Student: What is the target, and where does the binder sit on it?

Tutor: It is an isochorismatase family protein from Nocardiopsis. The site for this minibinder combines a loop, the neighbouring strands and one face of a helix.

Student: Here is the target sequence: MTTALLLINVQRNMLEGETPIPRAASVAPALRSLLDHARAAGAPTVHVHDDDPAGQPDAPHPHGWGPVFRVLPWEPVVRASGPDAFSGTRLASILQELGVHRLVVAGLRSEDRIAATGHAALRRGFDVVIASGAHTTTHDRTTGGAAVIEAGTEDDLSAAGAKIIDADTIHFDCSP

And this is the starting binder: MKKVLTKEEMKRFIEFLIMLAKKNPKQSKEHIEDQFNYVAEKYEKDADEETKEFIKVIREIGKDDGEEFIKALEEYKKKL

Computed backbone of the complex, before any changes:
């Protein structure tokens, strides 16, 4: 059984700079720690990025459009245009090729791509873990409002069958 | 400035491509192509000369498939 980390929309425009999103101070280190743990365990990591049809990859993009974390050459990137990262992408086939049965989902935004992708993964038969403390939102400009959205997302996904686990306690394994 | 793949990273990428090619040859072909194209797009224009050469060599090896692709990757990895 292989556990993969699915990092959704961990891009600079939301987590870095002089006006980061309300909960960046806690969520960014949690995402770094999750990624470090997955890499140390040899677990696959898949990065989901926004597909920006207005911009080109080589166009002068705002600094915040690039990924916060360097993507390693053996870590797949999926470009999604909608909330469900499986829809219209190679995500499902990539996960099958990597032998993945369990997904740890983290990143942005809790109520949007995290929720939609988490529900889609459950419907596809994955064991789904939502990394509590490692997902948040840009929707509410207050720390309290963002935390309410995070908790609501977790409650909905838990009711649908996901496991909600504190990000700093998640284990990755490499089973043949 | 210039993007660099270290020798260790080059070897790890080759190992990843070999793993994909061995595991499910028909289904992995598109994944191998997508992964290589991502790496080439990220590095080819702005990389140092060693990384550009690496990308050029992997692209040439990618013209083979199956066991010849795997053998060529293994031989190239030994030279890095």
């Amino acid at each position: 059984m292989t556990t993969a980390l699915l990092l959704i929309n961990v891009q600079r425009n939301m987590l870095e700079g002089e006006t980061p999103i309300p909960r960046a101070a806690s969520v960014a280190p949690a995402l770094r720690s999750l990624l470090d743990h997955a890499r140390a365990a040899g677990a696959p990591t898949v990065h989901v990025h926004d597909d920006d049809p207005a911009g080109q990859p080589d166009a002068p993009h705002p600094h915040g459009w690039g990924p916060v974390f360097r993507v390693l050459p053996w870590e797949p990137v999926v470009r999604a245009s909608g909330p469900d990262a499986f829809s219209g992408t190679r995500l499902a086939s990539i996960l099958q090729e990597l032998g993945v049965h369990r997904l740890v989902v983290a990143g942005l935004r809790s109520e949007d791509r995290i929720a939609a992708t988490g529900h889609a993964a459950l419907r596809r038969g994955f064991d789904v873990v939502i990394a509590s403390g490692a997902h948040t939102t840009t929707h509410d400009r207050t720390t309290g409002g963002a935390a309410v959205i995070e908790a609501g997302t977790e409650d909905d996904l838990s009711a649908a069958g996901a496991k909600i686990i504190d990000a700093d306690t998640i284990h990755f394994d490499c089973s043949p | 400035m210039k993007k660099v793949l270290t020798k260790e990273e080059m070897k790890r990428f080759i190992e990843f491509l070999i793993m994909l090619a061995k595991k499910n040859p028909k289904q992995s072909k598109e994944h191998i192509e997508d992964q290589f194209n991502y790496v080439a797009e990220k590095y080819e224009k702005d990389a140092d000369e060693e990384t550009k050469e690496f990308i050029k060599v992997i692209r040439e090896i990618g013209k083979d498939d199956g066991e010849e692709f795997i053998k060529a990757l293994e031989e190239y990895k030994k030279k890095l």

How are the mutants judged?

Tutor: Both the structures and the outcomes are computed predictions, with no laboratory measurement behind them. Each mutant is compared with the parent sequence, the best binder design up to that point.

Student: What happens with Phe13 to Tyr, Leu20 to Val and Glu41 to Asp?

Tutor: That mutant comes out far behind in the prediction, with no reliable placement on the target. In the parent, Phe13 on the binder's first helix rests against target Pro73, while Leu20 and Glu41 only graze the target. An added hydroxyl may suit that nonpolar contact poorly, but the three effects cannot be separated.

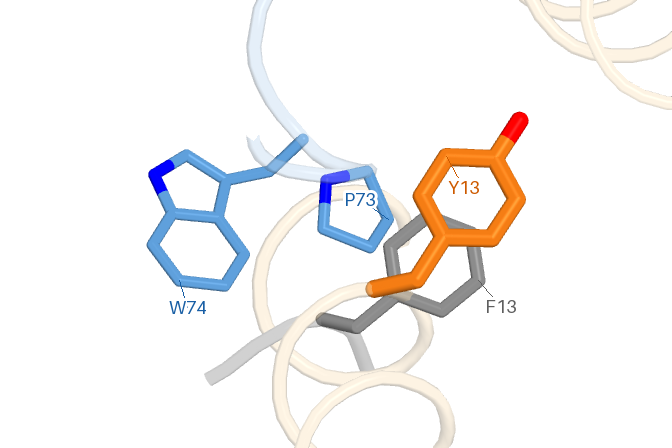
Phe13 to Tyr is shown beside Pro73 and Trp74, with the old side chain gray, the new one orange and target residues blue. Here and below, any dashes link polar atoms that lie close in one sampled model; the text counts only contacts that most of the models share.

Student: How about Glu9 to Arg, Tyr43 to Glu and Lys45 to Asp?

Tutor: It is expected to be a much weaker binder, and its position is uncertain. Target Arg70 normally forms a salt bridge with Glu9 on the first helix and a hydrogen bond with Tyr43 on the second. Both partners are replaced, and arginine at position 9 would plausibly repel Arg70. Lys45, in a loop, has no stable contact to lose.

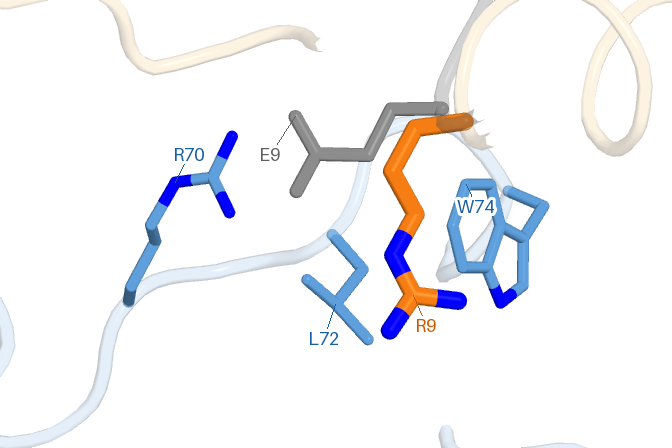
Glu9 to Arg is overlaid on the parent's pose near target Arg70, Leu72 and Trp74.

Student: And Val4 to Trp, Phe16 to Val, Lys23 to Trp and Tyr38 to Phe?

Tutor: The prediction puts this far behind, without a dependable binding mode. The parent's Phe16 lies against target Trp74 and Leu98, and its Tyr38 against Val71 and Val77. Valine may be too small to replace the Phe16 ring, though the lost hydroxyl or the bulky tryptophans at the interface's edge could also matter.

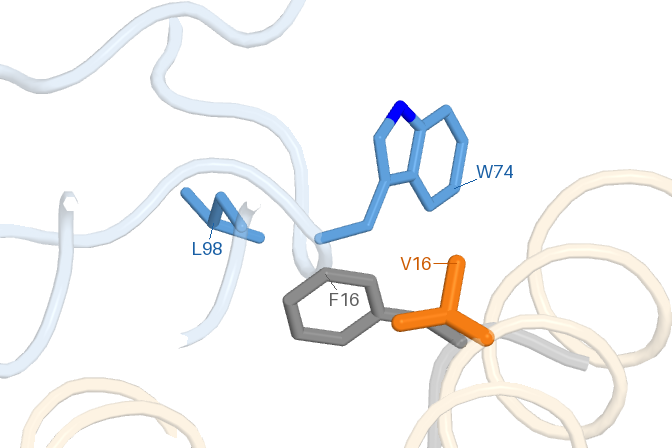
Phe16 to Val is superimposed on the parent's pose beside target Trp74 and Leu98.

Student: What about Arg12 to Leu, Asn24 to Glu, Asp34 to Gly and Gln35 to Asp?

Tutor: Much weaker binding is predicted, with no convincing arrangement. In the parent, Arg12 leans on target Trp74, Asp34 pairs with Arg90, and Gln35 hydrogen-bonds to the backbone of Pro73 and Glu75. Glycine removes the charge pair and can loosen the second helix, while aspartate lacks glutamine's reach and its donor group. Either could contribute.

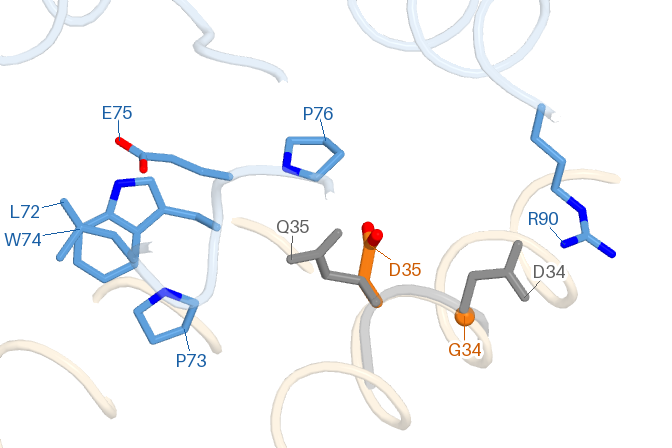
Gln35 to Asp and Asp34 to Gly are overlaid on the parent's pose near target Pro73, Glu75 and Arg90.

Student: Suppose the substitutions are Glu9 to Ser, Arg12 to Ile, Leu20 to Phe and Tyr43 to Ser.

Tutor: This falls far behind in the prediction and finds no clear position. Serines are probably too short to reach target Arg70 as Glu9 and Tyr43 do, and isoleucine cannot lie along Trp74 as arginine can. No single substitution can be blamed.

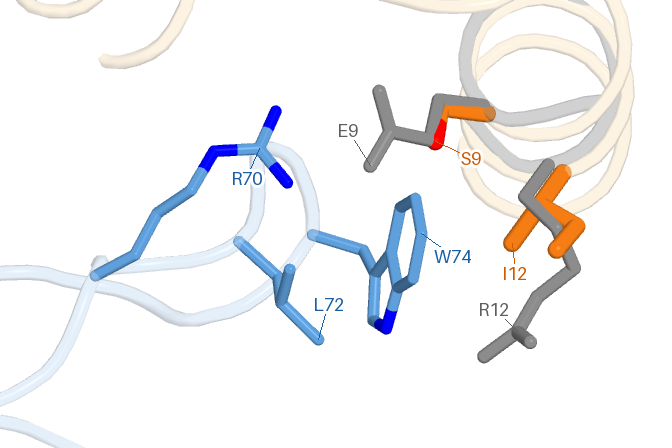
Glu9 to Ser and Arg12 to Ile appear on the parent's pose with target Arg70, Leu72 and Trp74.

Student: What do Ser28 to Thr, Gln35 to Met and Glu41 to Ser do?

Tutor: The mutant is expected to be a far weaker binder, and it docks differently. Met35 lies against target Trp74 and Leu98, whereas Gln35 hydrogen-bonds to the loop's backbone. Positions 28 and 41 lose their faint contacts. Methionine cannot replace those hydrogen bonds, which suggests that they help set the binder's orientation.

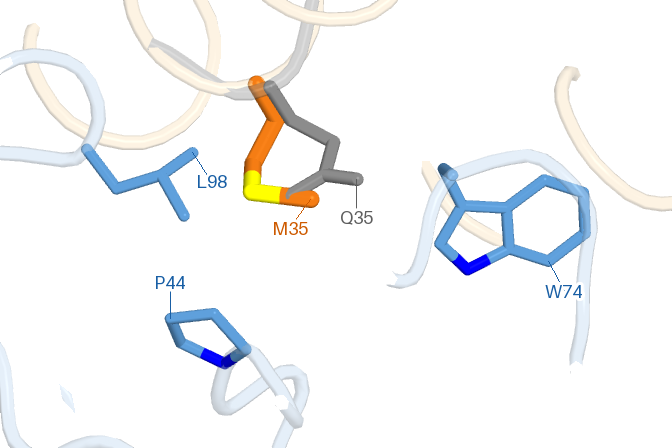
Gln35 to Met is shown with the old binder laid onto the new pose, near target Pro44, Trp74 and Leu98.

Student: How does Arg12 to Leu fare with Phe16 to Tyr and Leu20 to Phe?

Tutor: It comes out far behind in the prediction, with no trustworthy pose. All three sit along one face of the first helix, where Arg12 and Phe16 meet target Trp74. An extra hydroxyl and a larger neighbour may crowd that patch, or the missing arginine may be responsible.

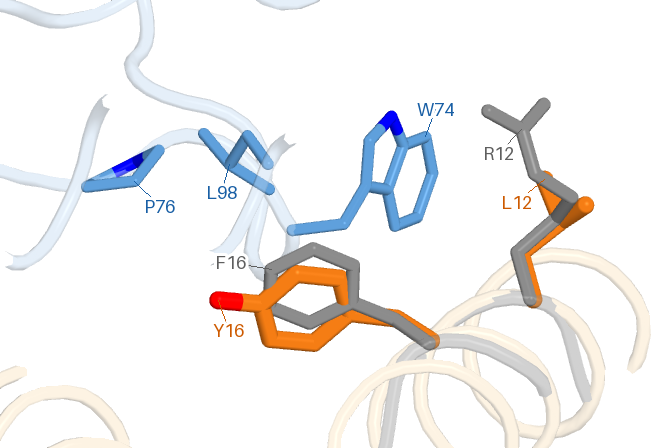
Phe16 to Tyr and Arg12 to Leu are placed on the parent's pose beside target Trp74, Pro76 and Leu98.

Student: And Gln27 to Lys, Lys52 to Gln, Ile58 to Leu and Phe69 to Leu?

Tutor: This one is expected to be a stronger binder, and it becomes the parent sequence. Lys27 only brushes target Glu97, much as Gln27 does, though its charge is complementary. The other three sit on the third and fourth helices without stable target contacts. Meanwhile, binder His31 gains packing against Arg90 and Ser93, plus a hydrogen bond to Ser93. The second helix may seat better, but which substitution causes that is unknown.

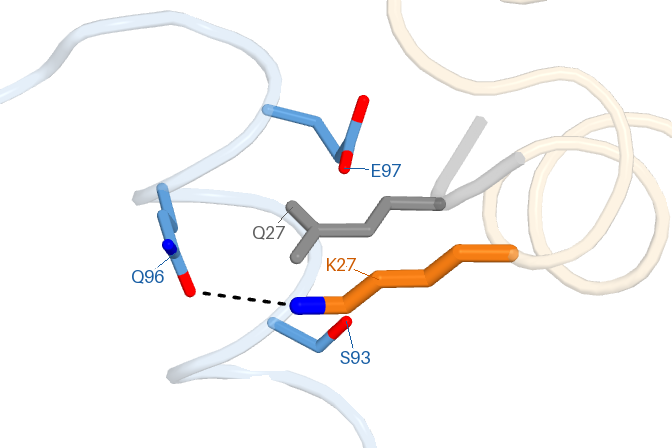
Gln27 to Lys is shown near target Ser93, Gln96 and Glu97.

Student: What about Glu9 to Asp alone?

Tutor: The prediction leaves it far behind. Asp9 keeps both the salt bridge to target Arg70 and the contact with Trp74. Elsewhere, binder Phe16 loses Pro76, and His31 loses its packing on Arg90 and its hydrogen bond to Ser93. Perhaps the shorter acid shifts the binder as it reaches for Arg70, so length seems to matter as well as charge.

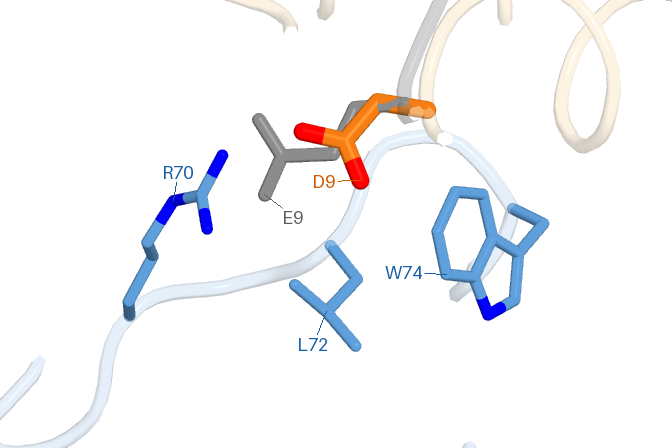
Glu9 to Asp is shown with target Arg70, Leu72 and Trp74.

Student: And Leu5 to Ile?

Tutor: Predicted binding is about the same, so the parent stays. In the binder's opening loop, Ile5 settles against target Pro73, which Leu5 only skims. Binder Val4 adds a backbone hydrogen bond to Arg70, and Phe13 reaches Trp74. Extra contacts do not necessarily improve a prediction.

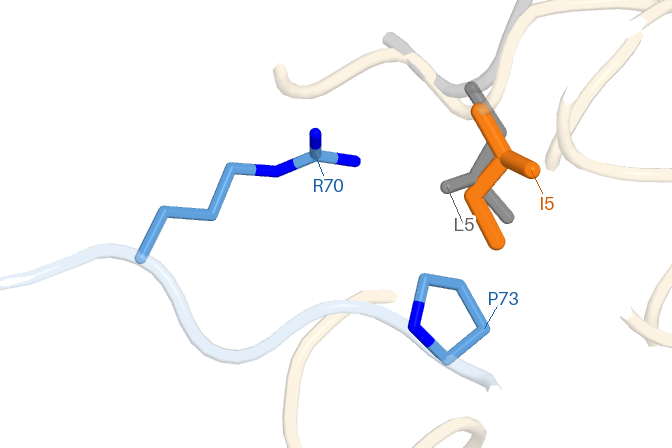
Leu5 to Ile is shown beside target Arg70 and Pro73.

Student: What does Asp64 to Leu do?

Tutor: It comes out level in the prediction and is not kept. Neither side chain at this loop position engages the target, which probably explains why the charge can go.

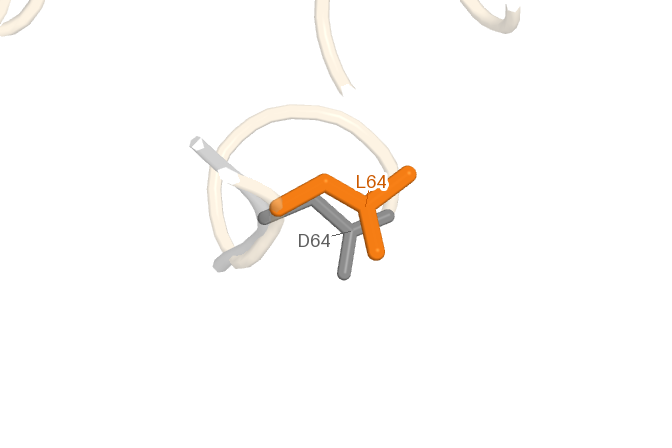
Asp64 to Leu is shown, with no target residue near enough to draw.

Student: How about Leu5 to Ile together with Lys42 to Gln and Ala47 to Gly?

Tutor: That comes out ahead in the prediction, and all three enter the parent sequence. Ile5 only grazes target Arg70 here, Gln42 gives up lysine's slight contact with Arg70 and Val71, and loop position 47 stays clear of the target. Removing a positive charge near Arg70 might help, as might a more flexible loop. Ile5 alone makes little difference, and the contacts do not settle the cause.

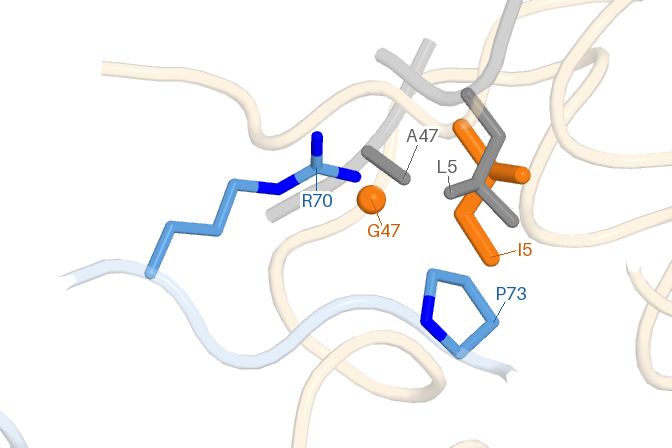
Leu5 to Ile and Ala47 to Gly are shown with target Arg70 and Pro73.

Student: And Met1 to Gly?

Tutor: Binding is expected to be essentially unchanged, so Met1 remains. This end of the chain has no lasting target contact with either residue.

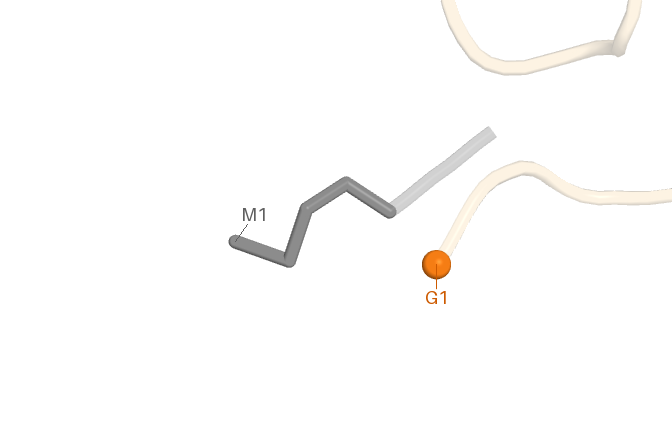
Met1 to Gly is shown, with no target residue within drawing range.

Student: What happens with Leu17 to Phe?

Tutor: It is expected to be a much weaker binder. Leu17, on the first helix, makes no stable target contact, whereas Phe17 reaches Trp74, and binder His31 picks up Leu98. These gains do not explain the drop. The larger ring might disturb how the binder's helices fit together.

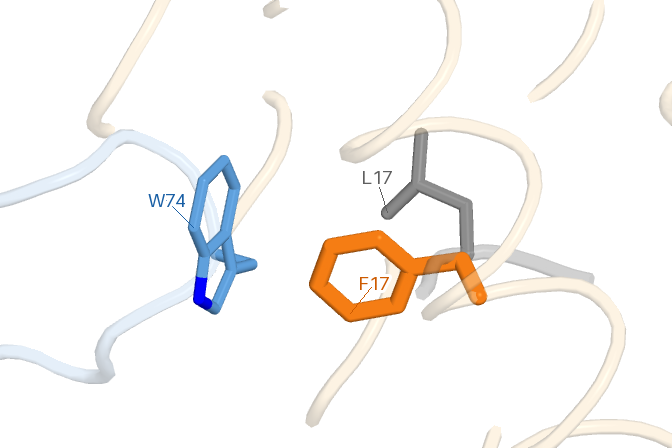
Leu17 to Phe is shown next to target Trp74.

Student: And Tyr43 to Phe?

Tutor: It comes out behind in the prediction. Tyr43 hydrogen-bonds to target Arg70, while Phe43 hardly reaches it. Only the hydroxyl is removed, so that bond is the likely reason to prefer tyrosine.

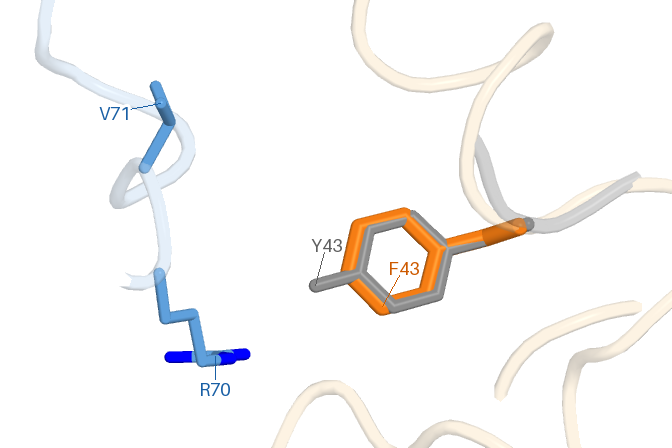
Tyr43 to Phe is shown near target Arg70 and Val71.

Student: What about Phe16 to Gln, Lys23 to Ser, Ser28 to Ala and Glu30 to Asp?

Tutor: The prediction places it far behind, with no settled pose. Glutamine puts a polar group where the Phe16 ring meets target Trp74 and Leu98. Serine is probably too short to lie against Glu97 as Lys23 does, and shortening Glu30 may strain its salt bridge with Arg90. The losses could add up.

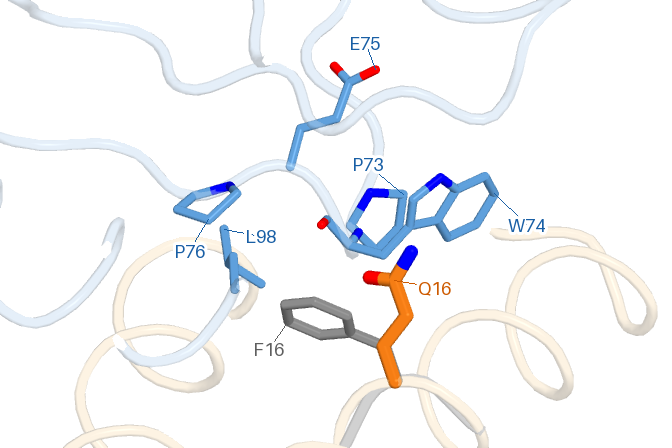
Phe16 to Gln is overlaid on the parent's pose near target Trp74, Pro76 and Leu98.

Student: And Phe16 to His, Ser28 to Tyr, Asp34 to Ile and Glu41 to Asp?

Tutor: A far weaker binder is expected, in a different pose. His16 still touches target Trp74 but meets Gly42 instead of Leu98. Ile34 cannot form the salt bridge to Arg90 and merely brushes Glu97 and Leu98, while Tyr28 and Asp41 hold no contact. Changing both the nonpolar patch and a charge pair may let the binder slip.

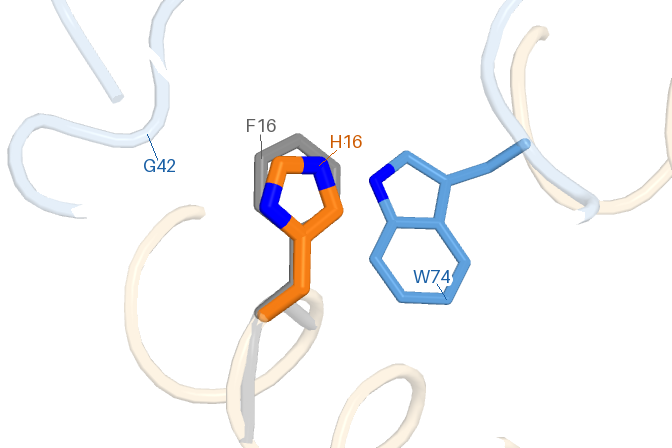
Phe16 to His is shown with the old binder laid onto the new pose, beside target Gly42 and Trp74.

Student: What does Gly62 to Val do?

Tutor: It comes out ahead in the prediction and joins the parent sequence. Neither residue has a stable target contact, so any effect is presumably indirect. Valine may stiffen the third helix or improve the binder's internal packing.

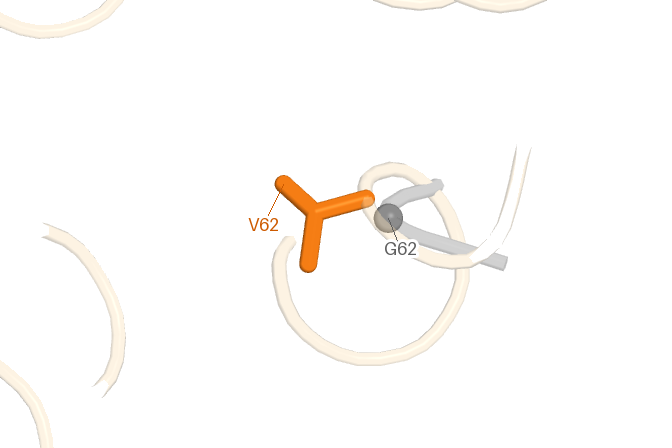
Gly62 to Val is shown, with no target residue close enough to include.

Student: Which design is best overall?

Tutor: The one just described, with this sequence: MKKVITKEEMKRFIEFLIMLAKKNPKKSKEHIEDQFNYVAEQYEKDGDEETQEFIKVLREIVKDDGEELIKALEEYKKKL

It carries Leu5 to Ile, Gln27 to Lys, Lys42 to Gln, Ala47 to Gly, Lys52 to Gln, Ile58 to Leu, Gly62 to Val and Phe69 to Leu. It comes out far ahead of the start in the prediction, with a confidently modelled interface, although all these substitutions lie outside the main contacts.

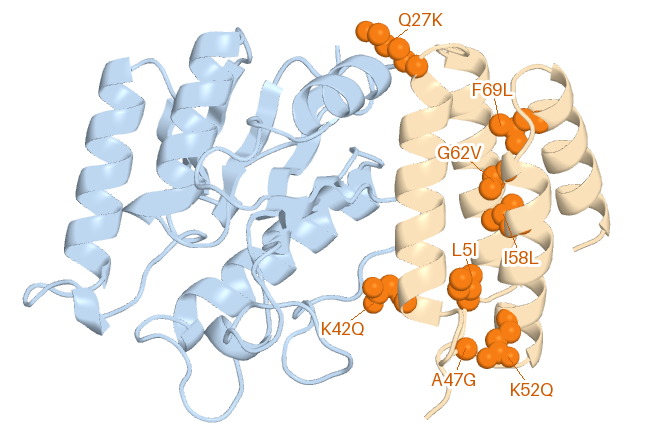
The final complex has the target in pale blue, the binder in pale orange and the side chains that differ from the start as orange spheres.

Student: So what does this target want from a binder?

Tutor: The predictions favor nonpolar packing framed by polar groups with the right reach. Binder Phe13 and Val39 cover target Pro73, Arg12 lies along Trp74, and Phe16 spans Trp74, Pro76 and Leu98. Binder Tyr38 covers His49, Val71 and Val77, while Gln35 supplies an amide for the target loop's backbone.

The target's arginines take acidic partners: Glu9 for Arg70, Glu30 and Asp34 for Arg90, and Glu41 for Arg79. Binder Tyr43 adds its hydroxyl at Arg70, His31 hydrogen-bonds to Ser93, and Lys23 rests on Glu97.

Single substitutions argue against shortening Glu9, removing the Tyr43 hydroxyl or putting phenylalanine at position 17. Replacing Phe16, Asp34 or Gln35 also looks risky, though that evidence comes only from combined substitutions. The predictions favor keeping this contact face intact and refining the residues around and behind it.